# A nanobody against a Treponema leucine-rich repeat protein

Our starting design is a nanobody that sits with its CDR2 along an exposed strand of the target, a leucine-rich repeat domain-containing protein from Treponema sp. The sequence shown may be just one domain of it.

Target: ISVLGNEELPVNHLEFIRCPKLEDLEEFPSKFPNLTYLKFDHCKNIKDYSPLAKLKNLEELHIFESAPIADFSFLREMEKLSSVRIFKTKVIASDTTILDEIPAKVELCLTD

Starting nanobody: EVQLVESGGGLVQAGGSLRLSCVASGITIEDNLIAWYRQPPGNERDWVATIKGGILAYADSVKGRFTVSRDNAKNTLYLQMNSLEPEDTATYYCWDENNKIWGQGTLVTVSS

Here is the predicted structure of the unmutated complex.
């Protein structure tokens, strides 16, 4: 999963656009510990967003037209998060109260 | 033989924009991990941005101002640089991670 070659790169801003092979996010915190910006766009096969909870420096999270979101609890641990944008992505989570409780600005634009 | 040739550098006022090009031969840019680096005068070469498939990564110092794109028909990688600052003054290099090949570089000078 060495998608960016050299592991020593100081990656702060990462975007995945039309990456159907991206399914497992468990290695993200160890590979990209300093991320401040993360975007998924048309990443329809992500199985679980919960590993993102360990991205303690993340400030912006954008999820566009990507795999359904089943649980928002991972957002509670993301203390530096200031902006969350979720566009055209199915929300199947039963508990969305976290979105009103976190300090981040949350923008939802859900489709069908 | 793999070659990368950068162009588009020049002198620009702070706040201005430039678009750099990296034309590749001997490889297909779409299939490779290609990156932009820059070397400020008297300093080491710093990573700027990387593209591989649908994955885009940027250093914190350029996020929101620089955009990487490619034109597969012309086998060319672009770096669109907006809101340029004097600190962006550097020689900009294209790098092919798969073959470990550098281009010759193109100089960008940003005056205040």
């Amino acid at each position: 999963i060495s998608v960016l070659g050299n592991e020593e790169l100081p990656v702060n801003h990462l975007e995945f656009i039309r990456c159907p092979k991206l399914e497992d996010l468990e290695e993200f915190p160890s590979k990209f510990p300093n991320l401040t910006y993360l975007k998924f766009d048309h990443c329809k096969n992500i199985k679980d967003y919960s590993p993102l909870a360990k991205l303690k420096n993340l400030e912006e999270l954008h999820i566009f037209e990507s795999a359904p979101i089943a649980d928002f609890s991972f957002l509670r641990e993301m203390e530096k998060l200031s902006s969350v944008r979720i566009f055209k992505t199915k929300v199947i989570a039963s508990d969305t109260t976290i979105l009103d409780e976190i300090p981040a600005k949350v923008e939802l634009c859900l489709t069908d | 033989e793999v070659q990368l040739v950068e162009s588009g550098g020049g002198l620009v006022q702070a706040g201005g924009s430039l678009r750099l090009s990296c034309v590749a031969s001997g490889i297909t840019i779409e299939d490779n991990l290609i990156a932009w680096y820059r070397q400020p005068p008297g300093n080491e070469r710093d990573w700027v941005a990387t593209i591989k498939g649908g994955i885009l990564a940027y250093a914190d110092s350029v996020k929101g101002r620089f955009t990487v794109s490619r034109d597969n028909a012309k086998n060319t990688l672009y770096l669109q640089m907006n809101s340029l600052e004097p600190e962006d003054t550097a020689t900009y290099y294209c790098w092919d991670e798969n073959n470990k090949i550098w281009g010759q570089g193109t100089l960008v000078t940003v005056s205040s």

Residues are numbered sequentially along each chain, without an antibody scheme. The structures are computed, as is every verdict on whether a change helps, harms or preserves binding; nothing here is measured.

The binder's Gly54, Leu56 and Tyr58 form backbone hydrogen bonds with the target's Ile17, Glu15 and His13, respectively. Its Ile55 rests against target Val3 and Phe16, while its Leu33 and Ala57 meet target Leu4. From the framework, Trp47 covers target Leu9, Pro10 and Val11, and Asp60 and Lys63 reach target Asn12, His13 and Thr36. In CDR3, Glu97 touches target Gly5.

Each design is built on, and compared with, the best one so far, which we call the parent.

## L33S

L33S, in CDR1, is far superior to the start by the score. Leucine leans on the target's Leu4, whereas serine hydrogen-bonds to that residue's backbone. The binder's Thr50 and Lys52 now meet Leu4 too, and Lys52 bonds to the backbone of target Ser2. The smaller side chain probably lets this target loop settle closer to CDR2. This design becomes the parent.

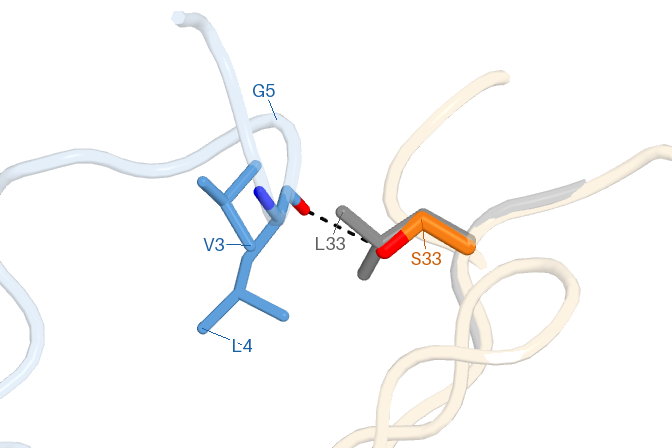
L33S beside target Val3, Leu4 and Gly5, with the old side chain gray, the new one orange and the target's residues blue. Dashes in these pictures mark polar contacts in a single prediction; the description keeps to bonds found in a majority of the models.

## E97D

Shortening this CDR3 side chain with E97D is computed to be unfavorable. Glutamate lies against the target's Gly5, while aspartate only grazes Leu4, Gly5 and Asn6. The charge is the same, so lost reach is a possible cause in this parent. We keep Glu97.

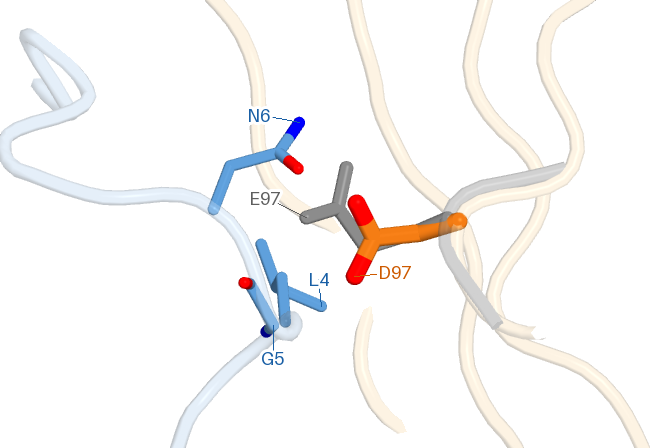
E97D with target Leu4, Gly5 and Asn6.

## N32H, K52E, L56Y and A59E

Together, N32H, K52E, L56Y and A59E are superior by the score. Tyr56 keeps the backbone bond to target Glu15, but its side chain lies on Ile17, a reasonable hydrophobic partner for a ring. Glu52 stays against target Leu4 and gives up the bond to Ser2. Position 32 has no lasting target contact before or after, and position 59 only brushes target Pro10 and Asn12.

Elsewhere, the binder's Ser33 and Ala57 lose their contacts with Leu4, and its Glu97 moves from target Gly5 to the like-charged Glu7. We cannot credit any single change, and all four pass into the new parent.

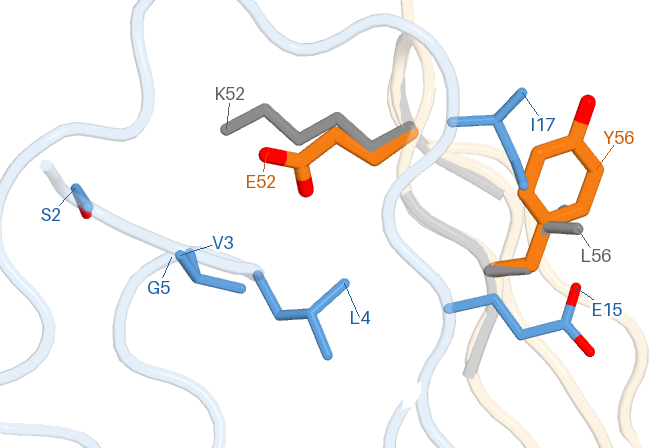
L56Y and K52E with target Ser2, Val3, Leu4, Gly5, Glu15 and Ile17.

## Y58E

Y58E, in CDR2, is computed to be strongly unfavorable. Glutamate retains the backbone bonds to target Asn12 and His13 and still touches His13. However, the binder's Lys63 leaves His13 and pairs with its own chain's Glu59, while Tyr56 shifts off target Ile17 and Glu52 off Leu4. The ring may help organize its neighbors, and it stays.

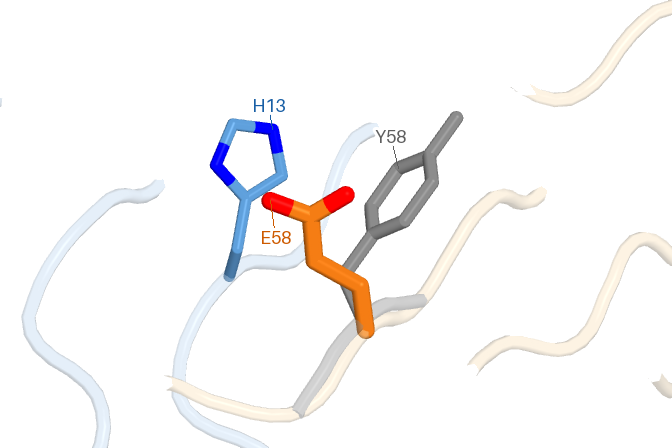
Y58E beside target His13.

## E97R

Reversing a charge with E97R leaves the score about level. Arginine removes the like-charge pairing with target Glu7, yet only skims Leu4, Gly5 and Glu7, without a salt bridge. Relieved repulsion may simply offset lost contact. The parent stands.

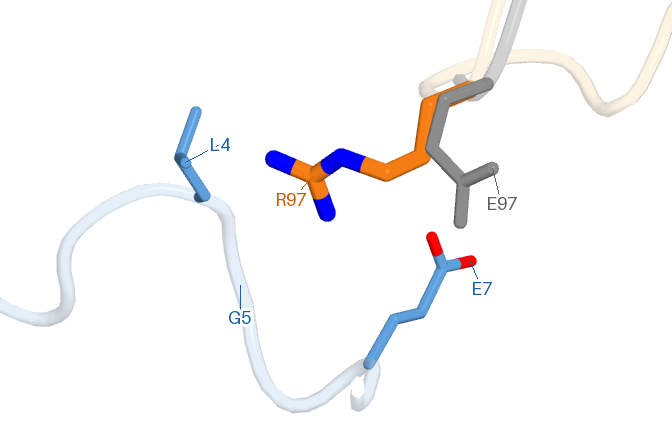
E97R with target Leu4, Gly5 and Glu7.

## E52Y, G54L, Y56R and E97I

The combination of E52Y, G54L, Y56R and E97I is far inferior by the score. The binder can no longer be placed reliably, so we have no new contacts to read. In the parent, Gly54 and Tyr56 pair with the target's strand, and bulk in place of glycine could disturb that, though any of the changes may contribute. None is kept.

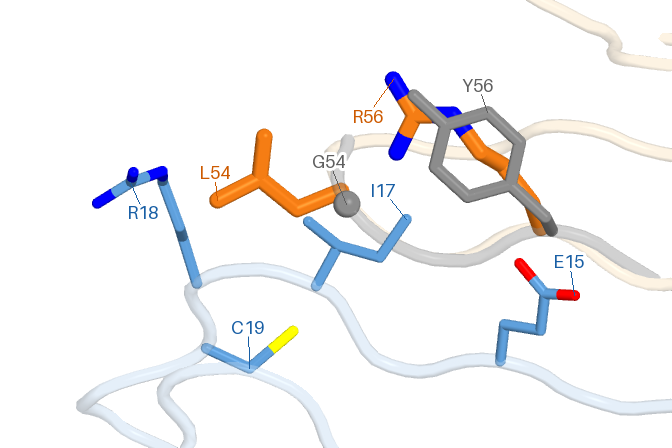
G54L and Y56R with target Glu15, Ile17, Arg18 and Cys19.

## T28N, Y56L, E59A and E97N

T28N, Y56L, E59A and E97N are computed to be unfavorable as a set. Leu56 keeps its backbone bond, but its side chain meets target Glu15 instead of Ile17. Asn97 lets go of target Glu7, Ala59 remains marginal, and position 28 has no stable contact either way. Losing the ring on Ile17 is a plausible cost, though it is not isolated. We stay with the parent.

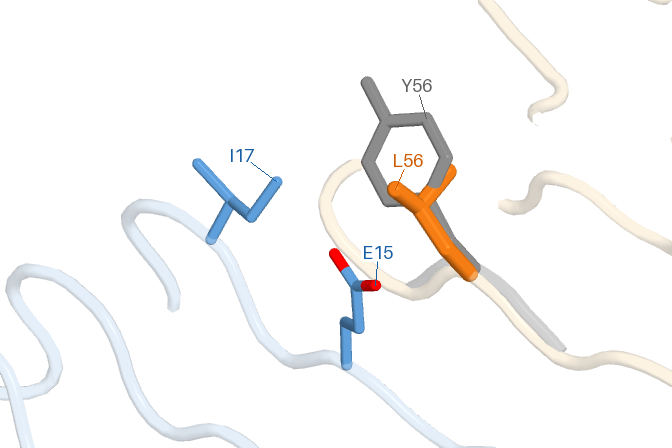
Y56L with target Glu15 and Ile17.

## G54P, I55L, Y56L and Y58D

With G54P, I55L, Y56L and Y58D, the design is computed to be highly unfavorable. Its position on the target becomes uncertain. Proline lacks a backbone NH and restricts the chain, which may spoil the pairing with target Ile17. The rings that meet target Ile17 and His13 disappear too, so the cause is unresolved. The set is dropped.

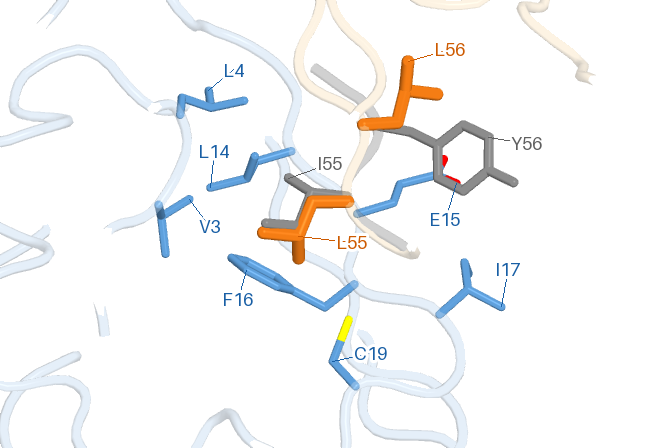
I55L and Y56L laid onto the parent's pose, with target Val3, Leu4, Leu14, Glu15, Phe16, Ile17 and Cys19.

## E52L, G54R, I55L and Y58A

Next come E52L, G54R, I55L and Y58A, which are greatly inferior by the score. No dependable binding arrangement emerges. The parent's Ile55 fits against target Val3, Leu4 and Phe16, and leucine, though equally hydrophobic, branches differently. That could matter, as could replacing Gly54 or removing the ring beside target His13. The parent is unchanged.

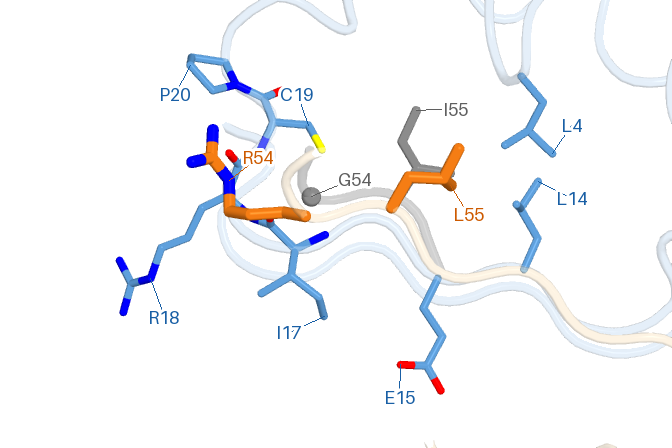
I55L and G54R laid onto the parent's pose, with target Leu4, Leu14, Glu15, Ile17, Arg18, Cys19 and Pro20.

## G54K, Y56V, Y58R and E97D

G54K, Y56V, Y58R and E97D together prove far inferior by the score. Again the pose is unreliable. Positions 54, 56 and 58 all bond to the target's strand in the parent, and the result suggests that backbone pairing cannot be counted on with just any side chains. We discard these changes.

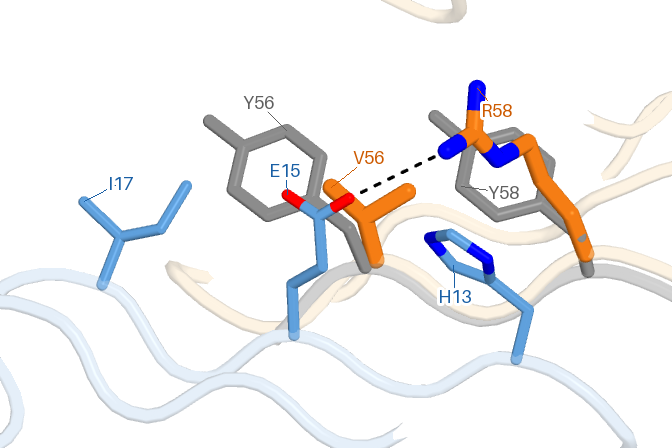
Y58R and Y56V with target His13, Glu15 and Ile17.

## E97D on the present parent

Here E97D is computed to be roughly neutral. Aspartate stays near the like-charged target Glu7 but no longer rests against it. The same change was unfavorable when Glu97 lay on target Gly5, so its effect seems to depend on the surroundings. Glu97 remains.

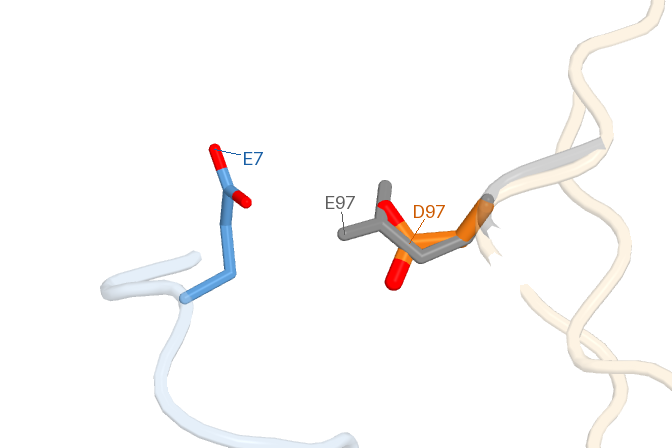
E97D beside target Glu7.

## Y56L, E59A, E97D and N99T

By the score, Y56L, E59A, E97D and N99T make an inferior design. Leu56 again trades target Ile17 for Glu15, Ala59 hardly reaches the target, and neither Asp97 nor Thr99 holds a contact. Since E97D alone is neutral, suspicion falls on Y56L and E59A, which also appear in an earlier unfavorable set. We retain the parent.

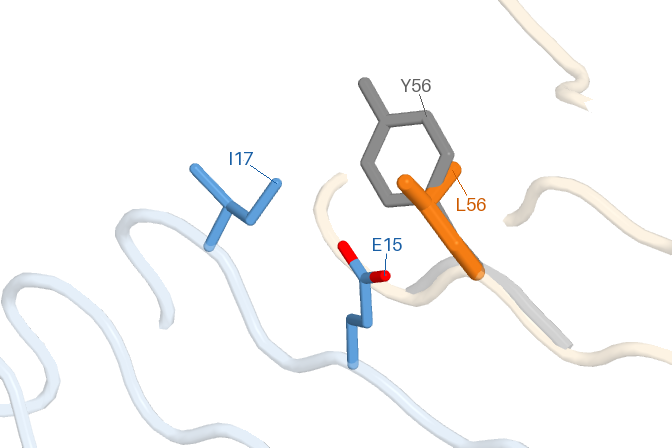
Y56L with target Glu15 and Ile17.

## Y56I

On its own, Y56I is computed to be very unfavorable. The backbone bond to target Glu15 survives, but the side chain loses Ile17 and finds no replacement. The binder's Tyr58 also loses its bond to target Asn12, and Glu52 leaves Leu4. Isoleucine suits strands in general, so the likely shortfall is the reach and flat face of tyrosine. Tyr56 stays.

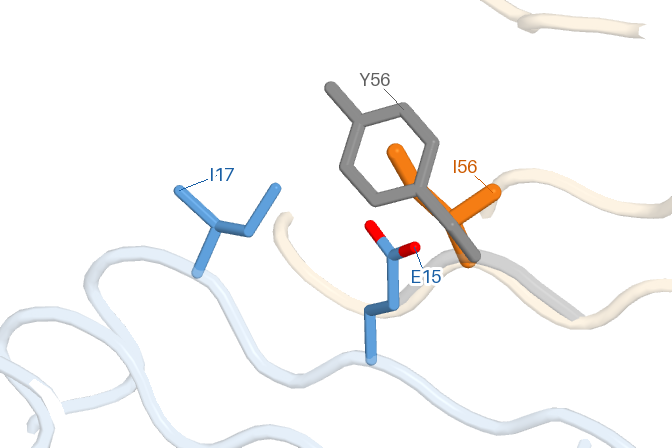
Y56I with target Glu15 and Ile17.

## E52I

E52I, in CDR2, turns out far inferior by the score. Isoleucine touches target Val3 as well as Leu4, which looks like a good hydrophobic match. But the binder's Ile55 loses Val3, and its Glu97 moves away from target Glu7. The branched side chain may displace a better contact than it makes. We keep Glu52.

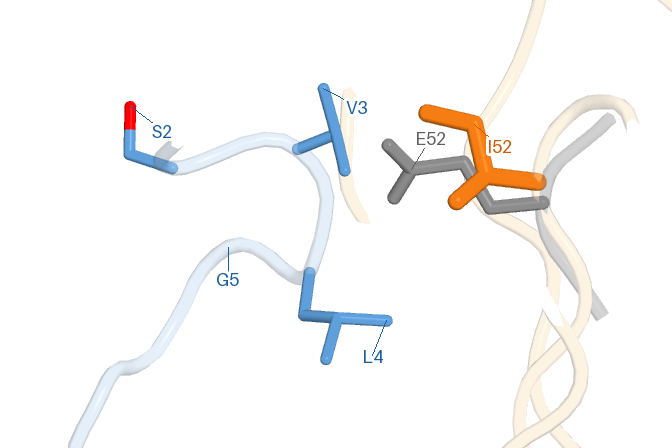
E52I with target Ser2, Val3, Leu4 and Gly5.

## E59Y

A ring introduced by E59Y is computed to be unfavorable. Glutamate is only at the fringe of target Pro10 and Asn12, while tyrosine settles against Pro10. Meanwhile, the binder's Glu52 exchanges its contact with target Leu4 for a hydrogen bond to Ser2. These contacts do not clearly explain the decline, and Glu59 is retained.

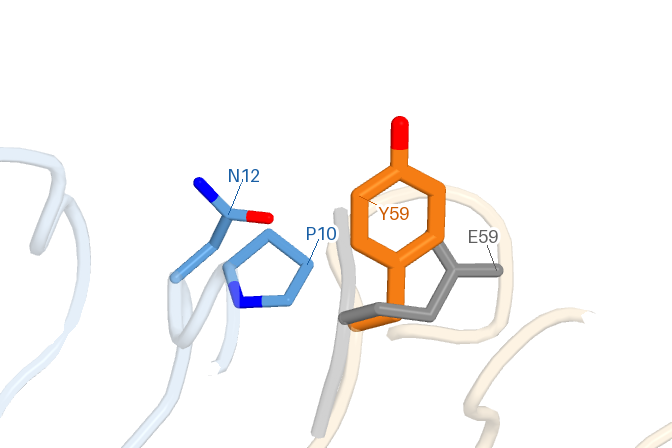
E59Y with target Pro10 and Asn12.

## Y58T

The score ranks Y58T as greatly inferior. Threonine preserves the backbone bonds to target Asn12 and His13 but loses the side-chain contact with His13. The binder's Lys63 leaves His13 as well, just as it does with glutamate here. This again suggests that the ring supports a small cluster around the histidine, and Tyr58 remains.

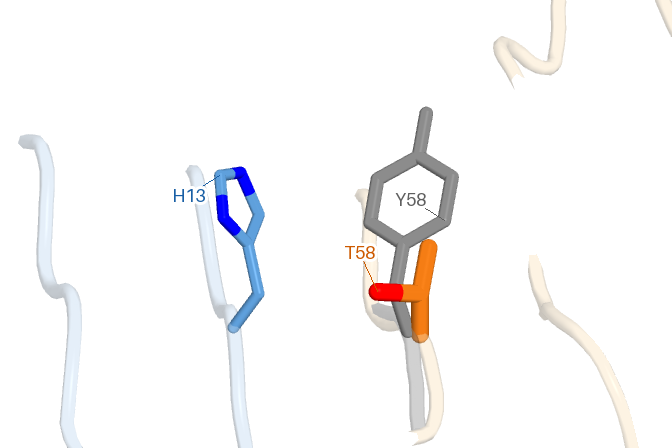
Y58T beside target His13.

## Y58G

Removing the side chain with Y58G is computed to be unfavorable. The backbone bonds persist, but both position 58 and Lys63 stop resting against target His13. The binder's Tyr56 swings from Ile17 toward His13 and Glu15, and its Asp60 gains a bond to target Thr36. The contacts leave it unclear why glycine costs less than threonine or glutamate. The parent stands.

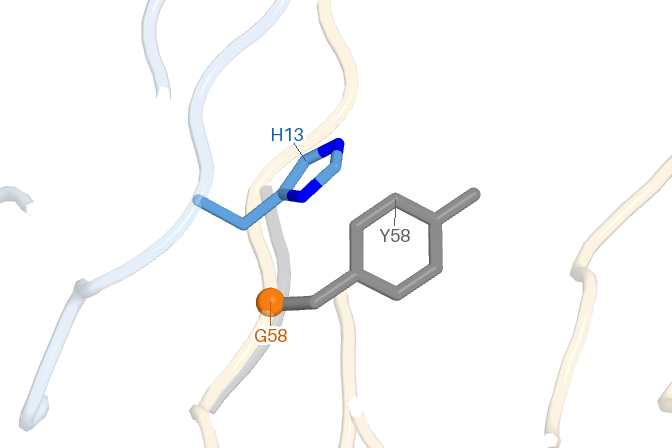
Y58G beside target His13.

## T50D

T50D, in CDR2, is far inferior by the score. Threonine lies against target Leu4, and with aspartate there is no trustworthy pose at all. A likely reason is the cost of burying a charge beside a hydrophobic side chain. We keep Thr50.

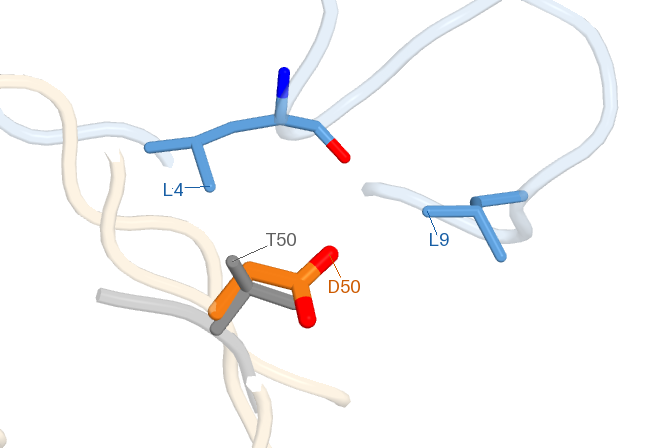
T50D with target Leu4 and Leu9.

## E52N, G54K, Y56S and Y58E

Combining E52N, G54K, Y56S and Y58E is computed to be strongly unfavorable. The binder has no well-defined placement. Y58E is already very costly alone, and this set also removes the ring on target Ile17 and the glycine at 54, so several losses may add up. Nothing is carried forward.

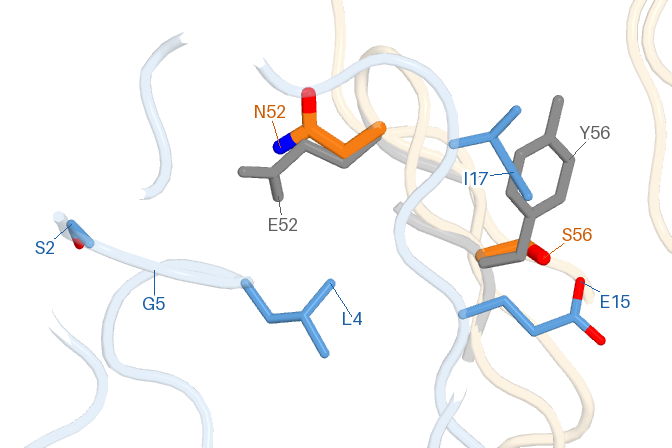
E52N and Y56S laid onto the parent's pose, with target Ser2, Leu4, Gly5, Glu15 and Ile17.

## What this target wants from a binder

The best design carries N32H, L33S, K52E, L56Y and A59E. It is far superior to the start by the score, and its predicted interface is confident.

Final nanobody: EVQLVESGGGLVQAGGSLRLSCVASGITIEDHSIAWYRQPPGNERDWVATIEGGIYAYEDSVKGRFTVSRDNAKNTLYLQMNSLEPEDTATYYCWDENNKIWGQGTLVTVSS

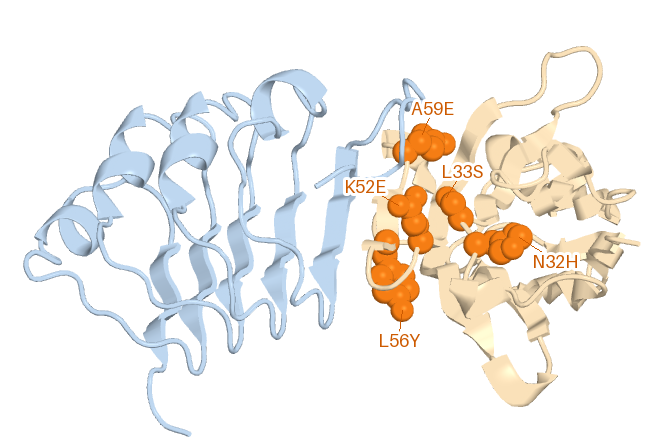
The whole final complex, with the target pale blue, the binder pale orange and the side chains that differ from the start as orange spheres.

The predictions favor a CDR2 that pairs its backbone with the target from Asn12 to Ile17, with tyrosine at 56 over Ile17 and tyrosine at 58 against His13. They also favor keeping Gly54: every design that replaces it loses a reliable pose, although it is never changed alone.

Around target Leu4, the preferred binder has a small serine at 33, an uncharged threonine at 50 and glutamate rather than isoleucine at 52. Its Ile55 supplies hydrophobic contact with Val3, Leu4 and Phe16. Trp47, Asp60 and Lys63 extend the modelled interface into the framework, but their alternatives are untested. Position 97 tolerates either charge in this design.

For predicted binding, avoid removing either of those tyrosines, putting aspartate at 50, or assuming that an added contact, as with Ile52 or Tyr59, must help.